Designing a minibinder against RsfS

The target is ribosomal silencing factor RsfS: MSKNKSSELSQRLSEIIVHGMQEKKANEIVRLDLRELHSSVSDYFVICHADSNIQVNAIAKSVEEEVYKAFGQEPQYKEGQANGEWLILDFVDVVVHIFKTEKRAHYGIEELWGDAEIQHFQSA

The starting binder is: QKFKKFSEEDVEKFIELGEKVLEAAEKQGDKKLRKRVIRFINLVKEDFENGRRGKNQAYAYEYALTYFEELLKQ

Backbone model:
């Protein structure tokens, strides 16, 4: 348990983020494990989508609330709230990407990091 | 640290690094990597030319630049 404490913390953070997404019924929740690919990037990406900009923003708020409740942590950086098409919450060790449905396929972020191990989660 | 819109210079740097990754992918016969990098280079050009230069685009592209740089170190 304690040997890789920072890795365990980032994994727990990613799981709390998934939970926040599930609370607002985000679609196709995936986690990319980046730890062996990039020493200078975050440990995980957690990615989902929703069909409306309102739901994209609702998911983001749910994720922020759950992370703050569990870790007392706010995102170091967030962007995309105004148009709700691609919202980023950067928690340093984990970066959250919440897309409007068609924008997820358009940008193909998951394909760029296609060498990452991917885990799929239930929506809710 | 303030997040800023990416510039024409940032786009040129991204493309230059992407082309180096393409050369490496071709030498290795890595068709999947080549396809991904070509797609992302074209995406950056299209977004920049169409005025989609917001902070979230710049953030995502900065992460891709970091990824490209790490690939080239291998």
């Amino acid at each position: 348990m304690s040997k890789n404490k920072s890795s365990e913390l980032s994994q727990r953070l990613s799981e709390i983020i998934v939970h926040g997404m599930q609370e607002k019924k985000a679609n196709e929740i995936v986690r990319l494990d980046l730890r062996e690919l990039h020493s200078s990037v975050s440990d995980y990406f957690v990615i989902c989508h929703a069909d409306s900009n309102i739901q994209v923003n609702a998911i983001a708020k749910s994720v922020e609330e759950e992370v703050y409740k569990a870790f007392g942590q706010e995102p170091q950086y967030k962007e995309g709230q105004a148009n709700g098409e691609w919202l980023i919450l950067d928690f340093v060790d984990v970066v959250v990407h919440i897309f409007k449905t068609e924008k997820r396929a358009h940008y193909g972020i998951e394909e760029l990091w296609g060498d990452a191990e991917i885990q799929h989660f239930q929506s809710a | 640290q303030k997040f800023k819109k990416f510039s024409e210079e940032d786009v040129e740097k991204f493309i230059e690094l992407g082309e180096k990754v393409l050369e490496a992918a071709e030498k290795q016969g890595d068709k999947k990597l080549r396809k991904r990098v070509i797609r992302f280079i074209n995406l950056v050009k299209e977004d920049f030319e169409n005025g989609r230069r917001g902070k979230n685009q710049a953030y995502a592209y900065e992460y891709a630049l970091t990824y490209f740089e790490e690939l080239l170190k291998q």

All structures and binding effects described here are computed predictions, not measurements.

1. What happens if the binder changes arginine 36 to valine, arginine 39 to leucine and phenylalanine 68 to isoleucine? The variant underperforms the start in silico. Neither design can be placed reliably on RsfS, so contacts cannot explain the loss. The start remains the template, the best design so far, on which the next step builds.

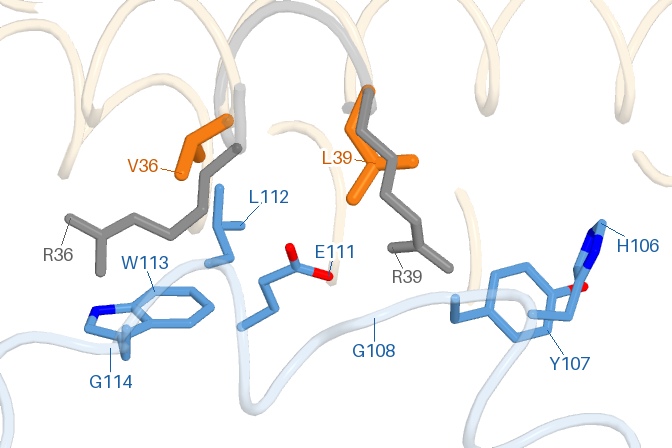
Arginine 36 to valine and arginine 39 to leucine near target Glu111 and Leu112, with old side chains gray, new ones orange and target residues blue. The close-ups each come from a single predicted structure, whose polar contacts are dashed; the description keeps to bonds found in a majority of the models.

2. What about phenylalanine 3 to tyrosine, arginine 34 to lysine and tyrosine 63 to leucine? The set is predicted to be neutral and is not kept. A credible binding arrangement does emerge, with binder Tyr3 against target Tyr77 and binder Leu63 against target Trp113.

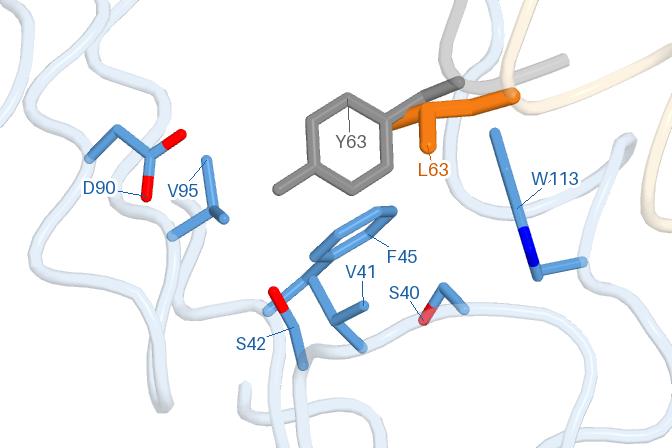
Tyrosine 63 to leucine near target Val41, Phe45 and Trp113.

3. How do lysine 2 to asparagine, phenylalanine 3 to tyrosine and tyrosine 63 to glutamine fare? This variant outperforms the template in silico and replaces it. Of the new residues, only Gln63, in helix 3, makes lasting contact, lying against target Val41 and Trp113. Glutamine may fit there better than a bulky ring, but no swap is isolated.

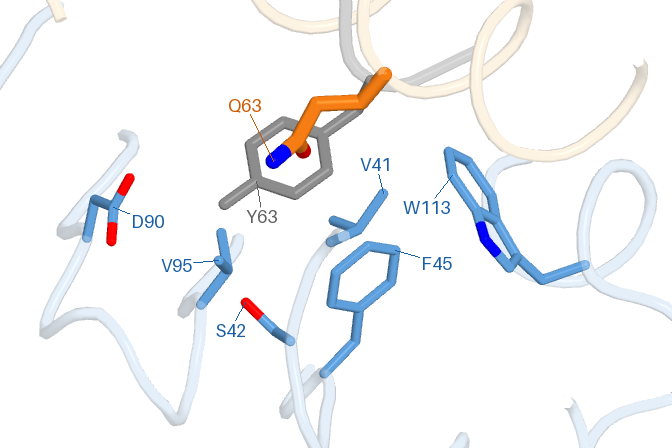
Tyrosine 63 to glutamine near target Val41 and Trp113.

4. What follows from tyrosine 3 to serine, tyrosine 67 to phenylalanine and glutamate 70 to histidine? The step is predicted to be deleterious and is dropped. In the template, Tyr67 rests on target Leu37 and Trp113, while Glu70 hydrogen-bonds to target Ser39 and Ser40. Disturbing either patch could matter, though the variant's placement is uncertain.

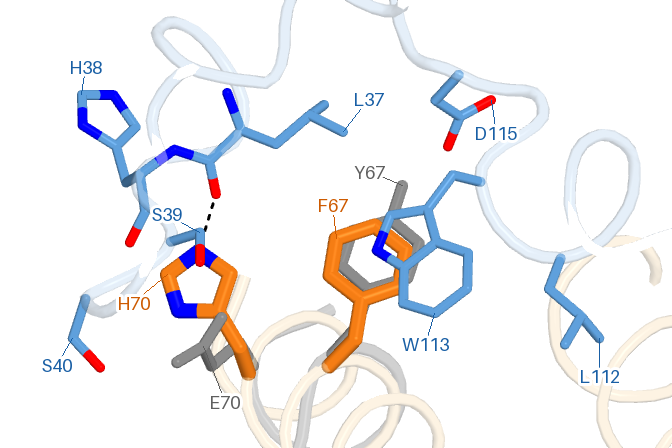
Glutamate 70 to histidine and tyrosine 67 to phenylalanine near target Leu37, Ser39, Ser40 and Trp113.

5. And arginine 52 to phenylalanine, glutamine 57 to tryptophan and glutamine 63 to valine? They underperform heavily in silico, so the template stands. Its Gln57 touches target Trp86 and hydrogen-bonds to target Tyr107. Tryptophan may crowd that site, and valine may fall short of target Trp113, but there is no dependable complex to check.

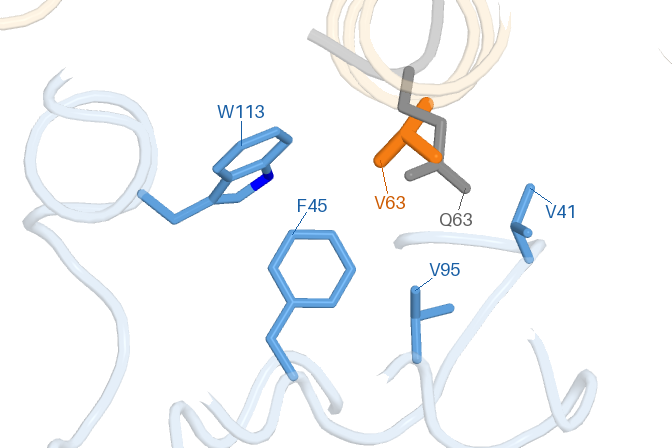
Glutamine 63 to valine near target Val41 and Trp113.

6. What comes of tyrosine 3 to leucine, tyrosine 59 to arginine and phenylalanine 68 to tryptophan? The predicted effect is strongly deleterious, and none is kept. Binder Tyr59 nestles among target Tyr77, Ile88 and Val95 and hydrogen-bonds to target Asp90. Arginine could pair with aspartate, but probably suits the hydrophobic surroundings poorly. The variant has no clear placement.

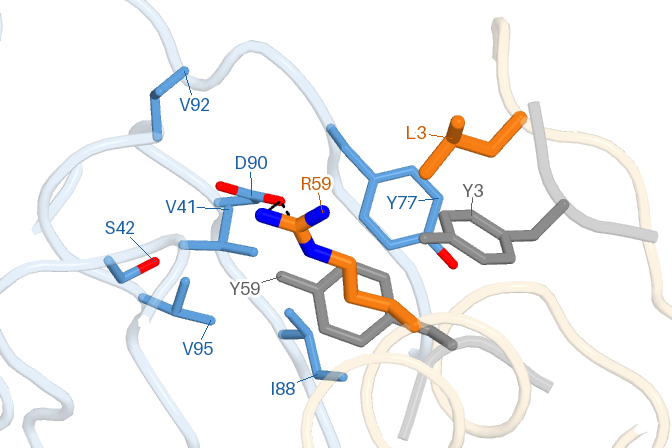
Tyrosine 59 to arginine and tyrosine 3 to leucine near target Tyr77, Ile88 and Asp90.

7. How does the binder respond to arginine 39 to leucine, tyrosine 67 to isoleucine and glutamate 70 to methionine? It underperforms in silico, and the template stays. Binder Arg39 forms a salt bridge with target Glu111 and hydrogen-bonds to the target backbone from Ala105 to Tyr107. Leucine can do neither, nor can methionine reproduce the bonds of binder Glu70, which may be why the docking becomes doubtful.

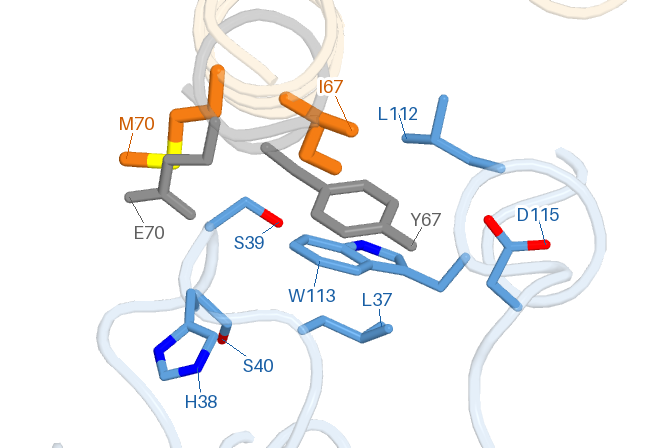
Tyrosine 67 to isoleucine and glutamate 70 to methionine near target Leu37, Ser39, Ser40 and Trp113.

8. What if the swaps are arginine 36 to lysine, asparagine 56 to serine and glutamine 63 to glutamate? They are predicted to be highly deleterious and are discarded. Binder Arg36 leans on target Leu112 and pairs with target Asp115, while binder Asn56 fits against target Glu79, Trp86 and Ile88, bonding to the Trp86 backbone. Shorter reach, or a new charge beside target Val41, could explain why no convincing complex forms.

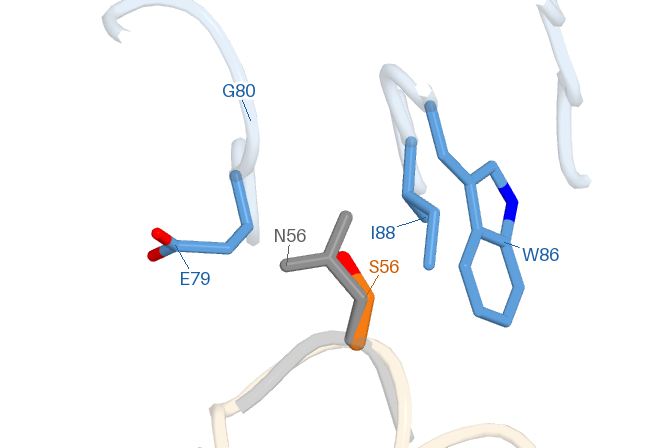
Asparagine 56 to serine near target Glu79, Trp86 and Ile88, with the variant laid onto the template's pose.

9. Where do arginine 52 to histidine, lysine 55 to tyrosine and glutamine 63 to isoleucine lead? The variant underperforms in silico and is set aside. It removes a positive charge near target Lys103, which might ease repulsion, but also one beside target Glu79, where it is probably useful. With the binding geometry unresolved, the cause stays open.

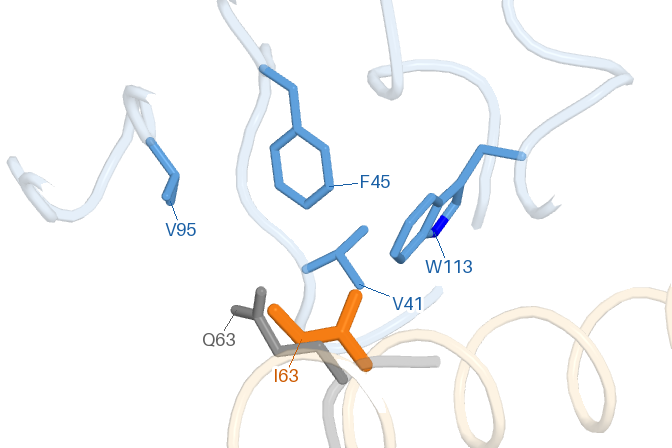
Glutamine 63 to isoleucine near target Val41 and Trp113.

10. What of arginine 36 to proline, tyrosine 59 to phenylalanine and tyrosine 67 to threonine? These underperform by a wide margin in silico, leaving the template in place. Proline cannot pair with target Asp115 and may distort helix 2, phenylalanine lacks the hydroxyl for target Asp90, and threonine offers target Trp113 less surface. Any of these could underlie the loss of a well-defined complex.

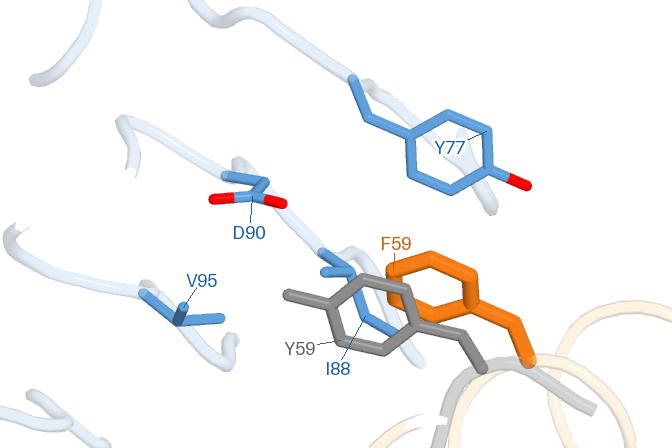
Tyrosine 59 to phenylalanine near target Tyr77, Ile88, Asp90 and Val95.

11. What does alanine 60 to serine do alone? It is predicted to be beneficial and joins the template. Both small side chains sit against target Trp86. Elsewhere, binder Arg52 gains contact with target Tyr107, while binder Lys32 loses a salt bridge to target Asp115 and binder Arg39 loses bonds to the target backbone. These shifts do not clearly explain the gain.

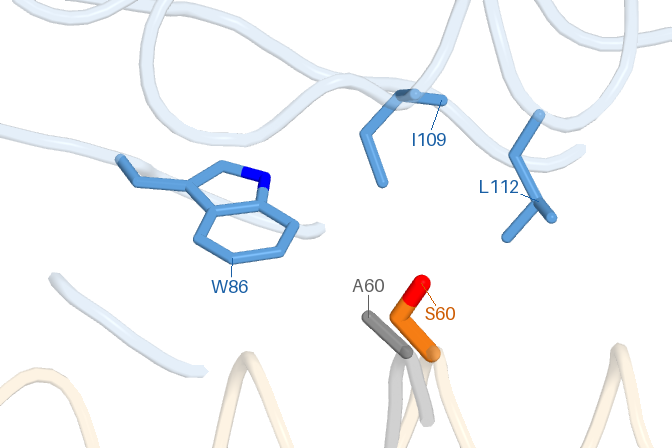
Alanine 60 to serine near target Trp86, Ile109 and Leu112.

12. How about glutamine 57 to glutamate, tyrosine 59 to histidine and glutamate 70 to asparagine? The combination outperforms in silico and becomes the template. Binder Glu57 hydrogen-bonds to target Tyr107, whose hydroxyl suits a carboxylate, and binder His59 retains contact with target Tyr77 and the bond to Asp90. Binder Asn70 gives up the bonds to the target serines, but binder Arg39 recovers its backbone bonds and binder Leu43 meets target His106. The credit cannot be divided.

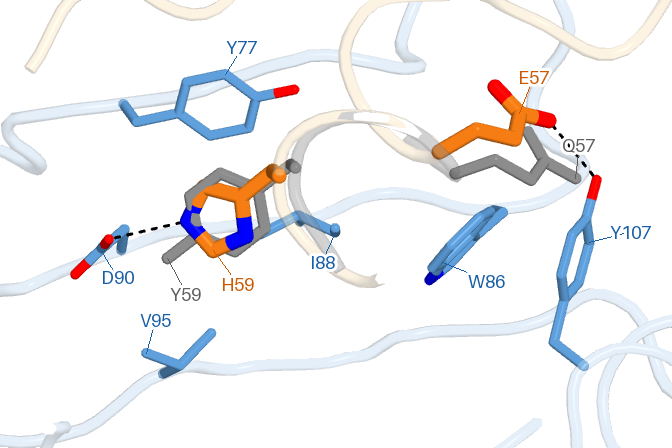
Tyrosine 59 to histidine and glutamine 57 to glutamate near target Tyr77, Trp86, Asp90 and Tyr107.

13. What results from arginine 52 to tyrosine, glutamate 57 to serine and histidine 59 to arginine? This step is predicted to be severely deleterious and is dropped. No trustworthy placement remains. Serine is probably too short to reach target Tyr107, and arginine again may be a poor substitute for a ring beside target Tyr77.

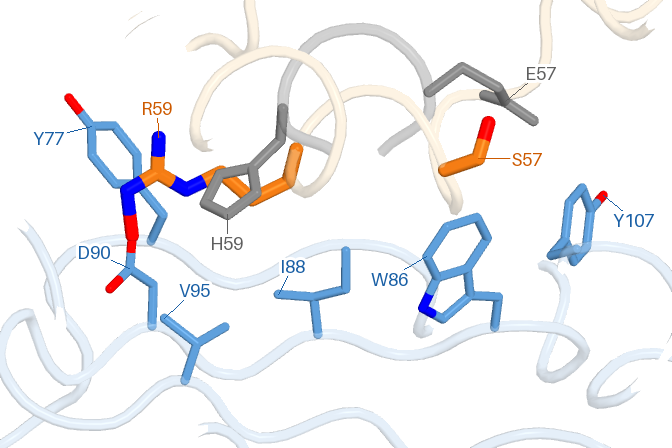
Histidine 59 to arginine and glutamate 57 to serine near target Tyr77, Asp90 and Tyr107.

14. And arginine 52 to isoleucine, glutamine 63 to histidine and asparagine 70 to glutamate? In silico they underperform greatly, and the template holds. Binder Glu70 regains the bonds to target Ser39 and Ser40, but binder His63 touches target Val41 and Val95 instead of Trp113, and binder Lys55 and Asn56 lose contacts with target Tyr77. The aromatic contacts may matter more than the serine bonds.

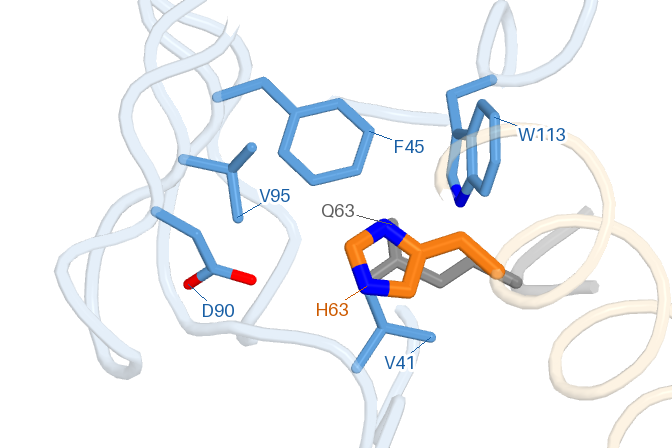
Glutamine 63 to histidine near target Val41, Val95 and Trp113.

15. What is the effect of phenylalanine 40 to glutamine? The swap is predicted to be strongly deleterious and is not kept. Binder Phe40 only grazes target Leu112, whereas glutamine bonds to that residue's backbone. Yet binder Asp47 loses its bond to target His106, and binder Lys55 and Asn56 lose contacts with target Tyr77. The ring may support the binder's own helix packing, positioning other residues.

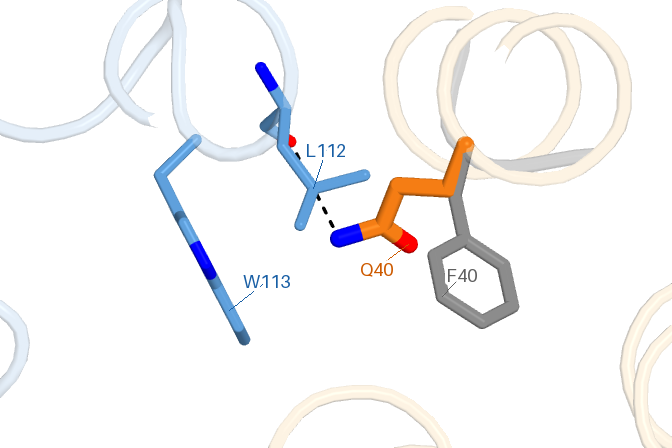
Phenylalanine 40 to glutamine near target Leu112 and Trp113, with the old binder laid onto the new pose.

16. What do lysine 5 to proline and lysine 32 to serine bring? The pair is predicted to be beneficial, and both enter the template. Neither lysine holds the target steadily. Afterward, binder Ser32 just brushes target Asp115, and binder Arg52 gains a hydrogen bond to target His106. Proline makes no lasting contact but may stiffen its loop, so the benefit could be indirect.

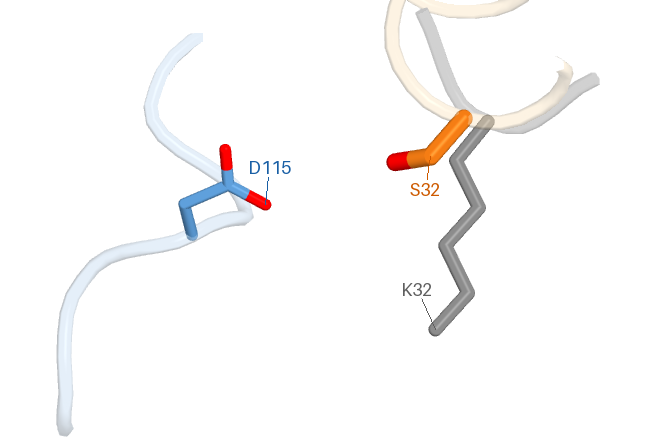
Lysine 32 to serine near target Asp115.

17. How do arginine 39 to lysine and leucine 71 to valine compare? They underperform in silico and are left out. Binder Lys39 keeps the salt bridge to target Glu111 but loses contact with target Leu112 and the backbone bonds to Ala105 and His106, suggesting that charge alone cannot replace arginine's branched head. The valine also loses faint contacts with target His38 and Asp115.

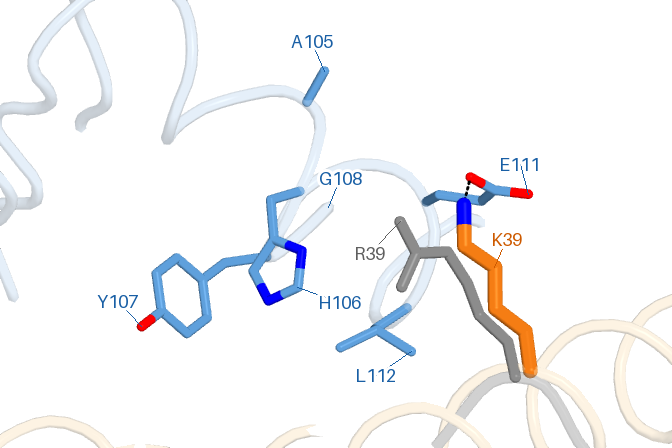
Arginine 39 to lysine near target Ala105, His106 and Glu111.

The best design comes from step 16, includes the swaps of steps 3, 11 and 12, and far outperforms the start in silico, with a confidently predicted interface: QNYKPFSEEDVEKFIELGEKVLEAAEKQGDKSLRKRVIRFINLVKEDFENGRRGKNEAHSYEQALTYFENLLKQ

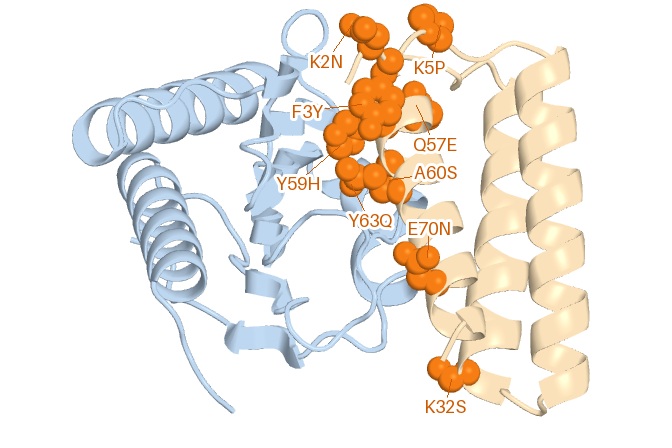
The final complex, with the target pale blue, the binder pale orange and side chains that differ from the start as orange spheres.

What does RsfS want from a binder? Along binder helix 3, the predictions favor side chains that combine packing with polar groups: Lys55 and Asn56 at target Tyr77 and Glu79, Glu57 at target Tyr107, a hydrogen-bonding ring such as His59 at target Asp90, small Ser60 at target Trp86, and Tyr67 at target Leu37 and Trp113. Designs with Gln63 are also favored, although it is not among the final contacts. Along helix 2, the predictions favor Arg36 and Arg39, which reach target Asp115 and Glu111 respectively as well as nearby backbone, with binder Leu43, Asp47 and the loop's Arg52 gathered around target His106.

The predictions disfavor glutamine in place of binder Phe40. Less certainly, since these swaps come in groups, they also argue against arginine at binder position 59, replacing Gln63 or Tyr67, and giving up either Arg36 or Arg39.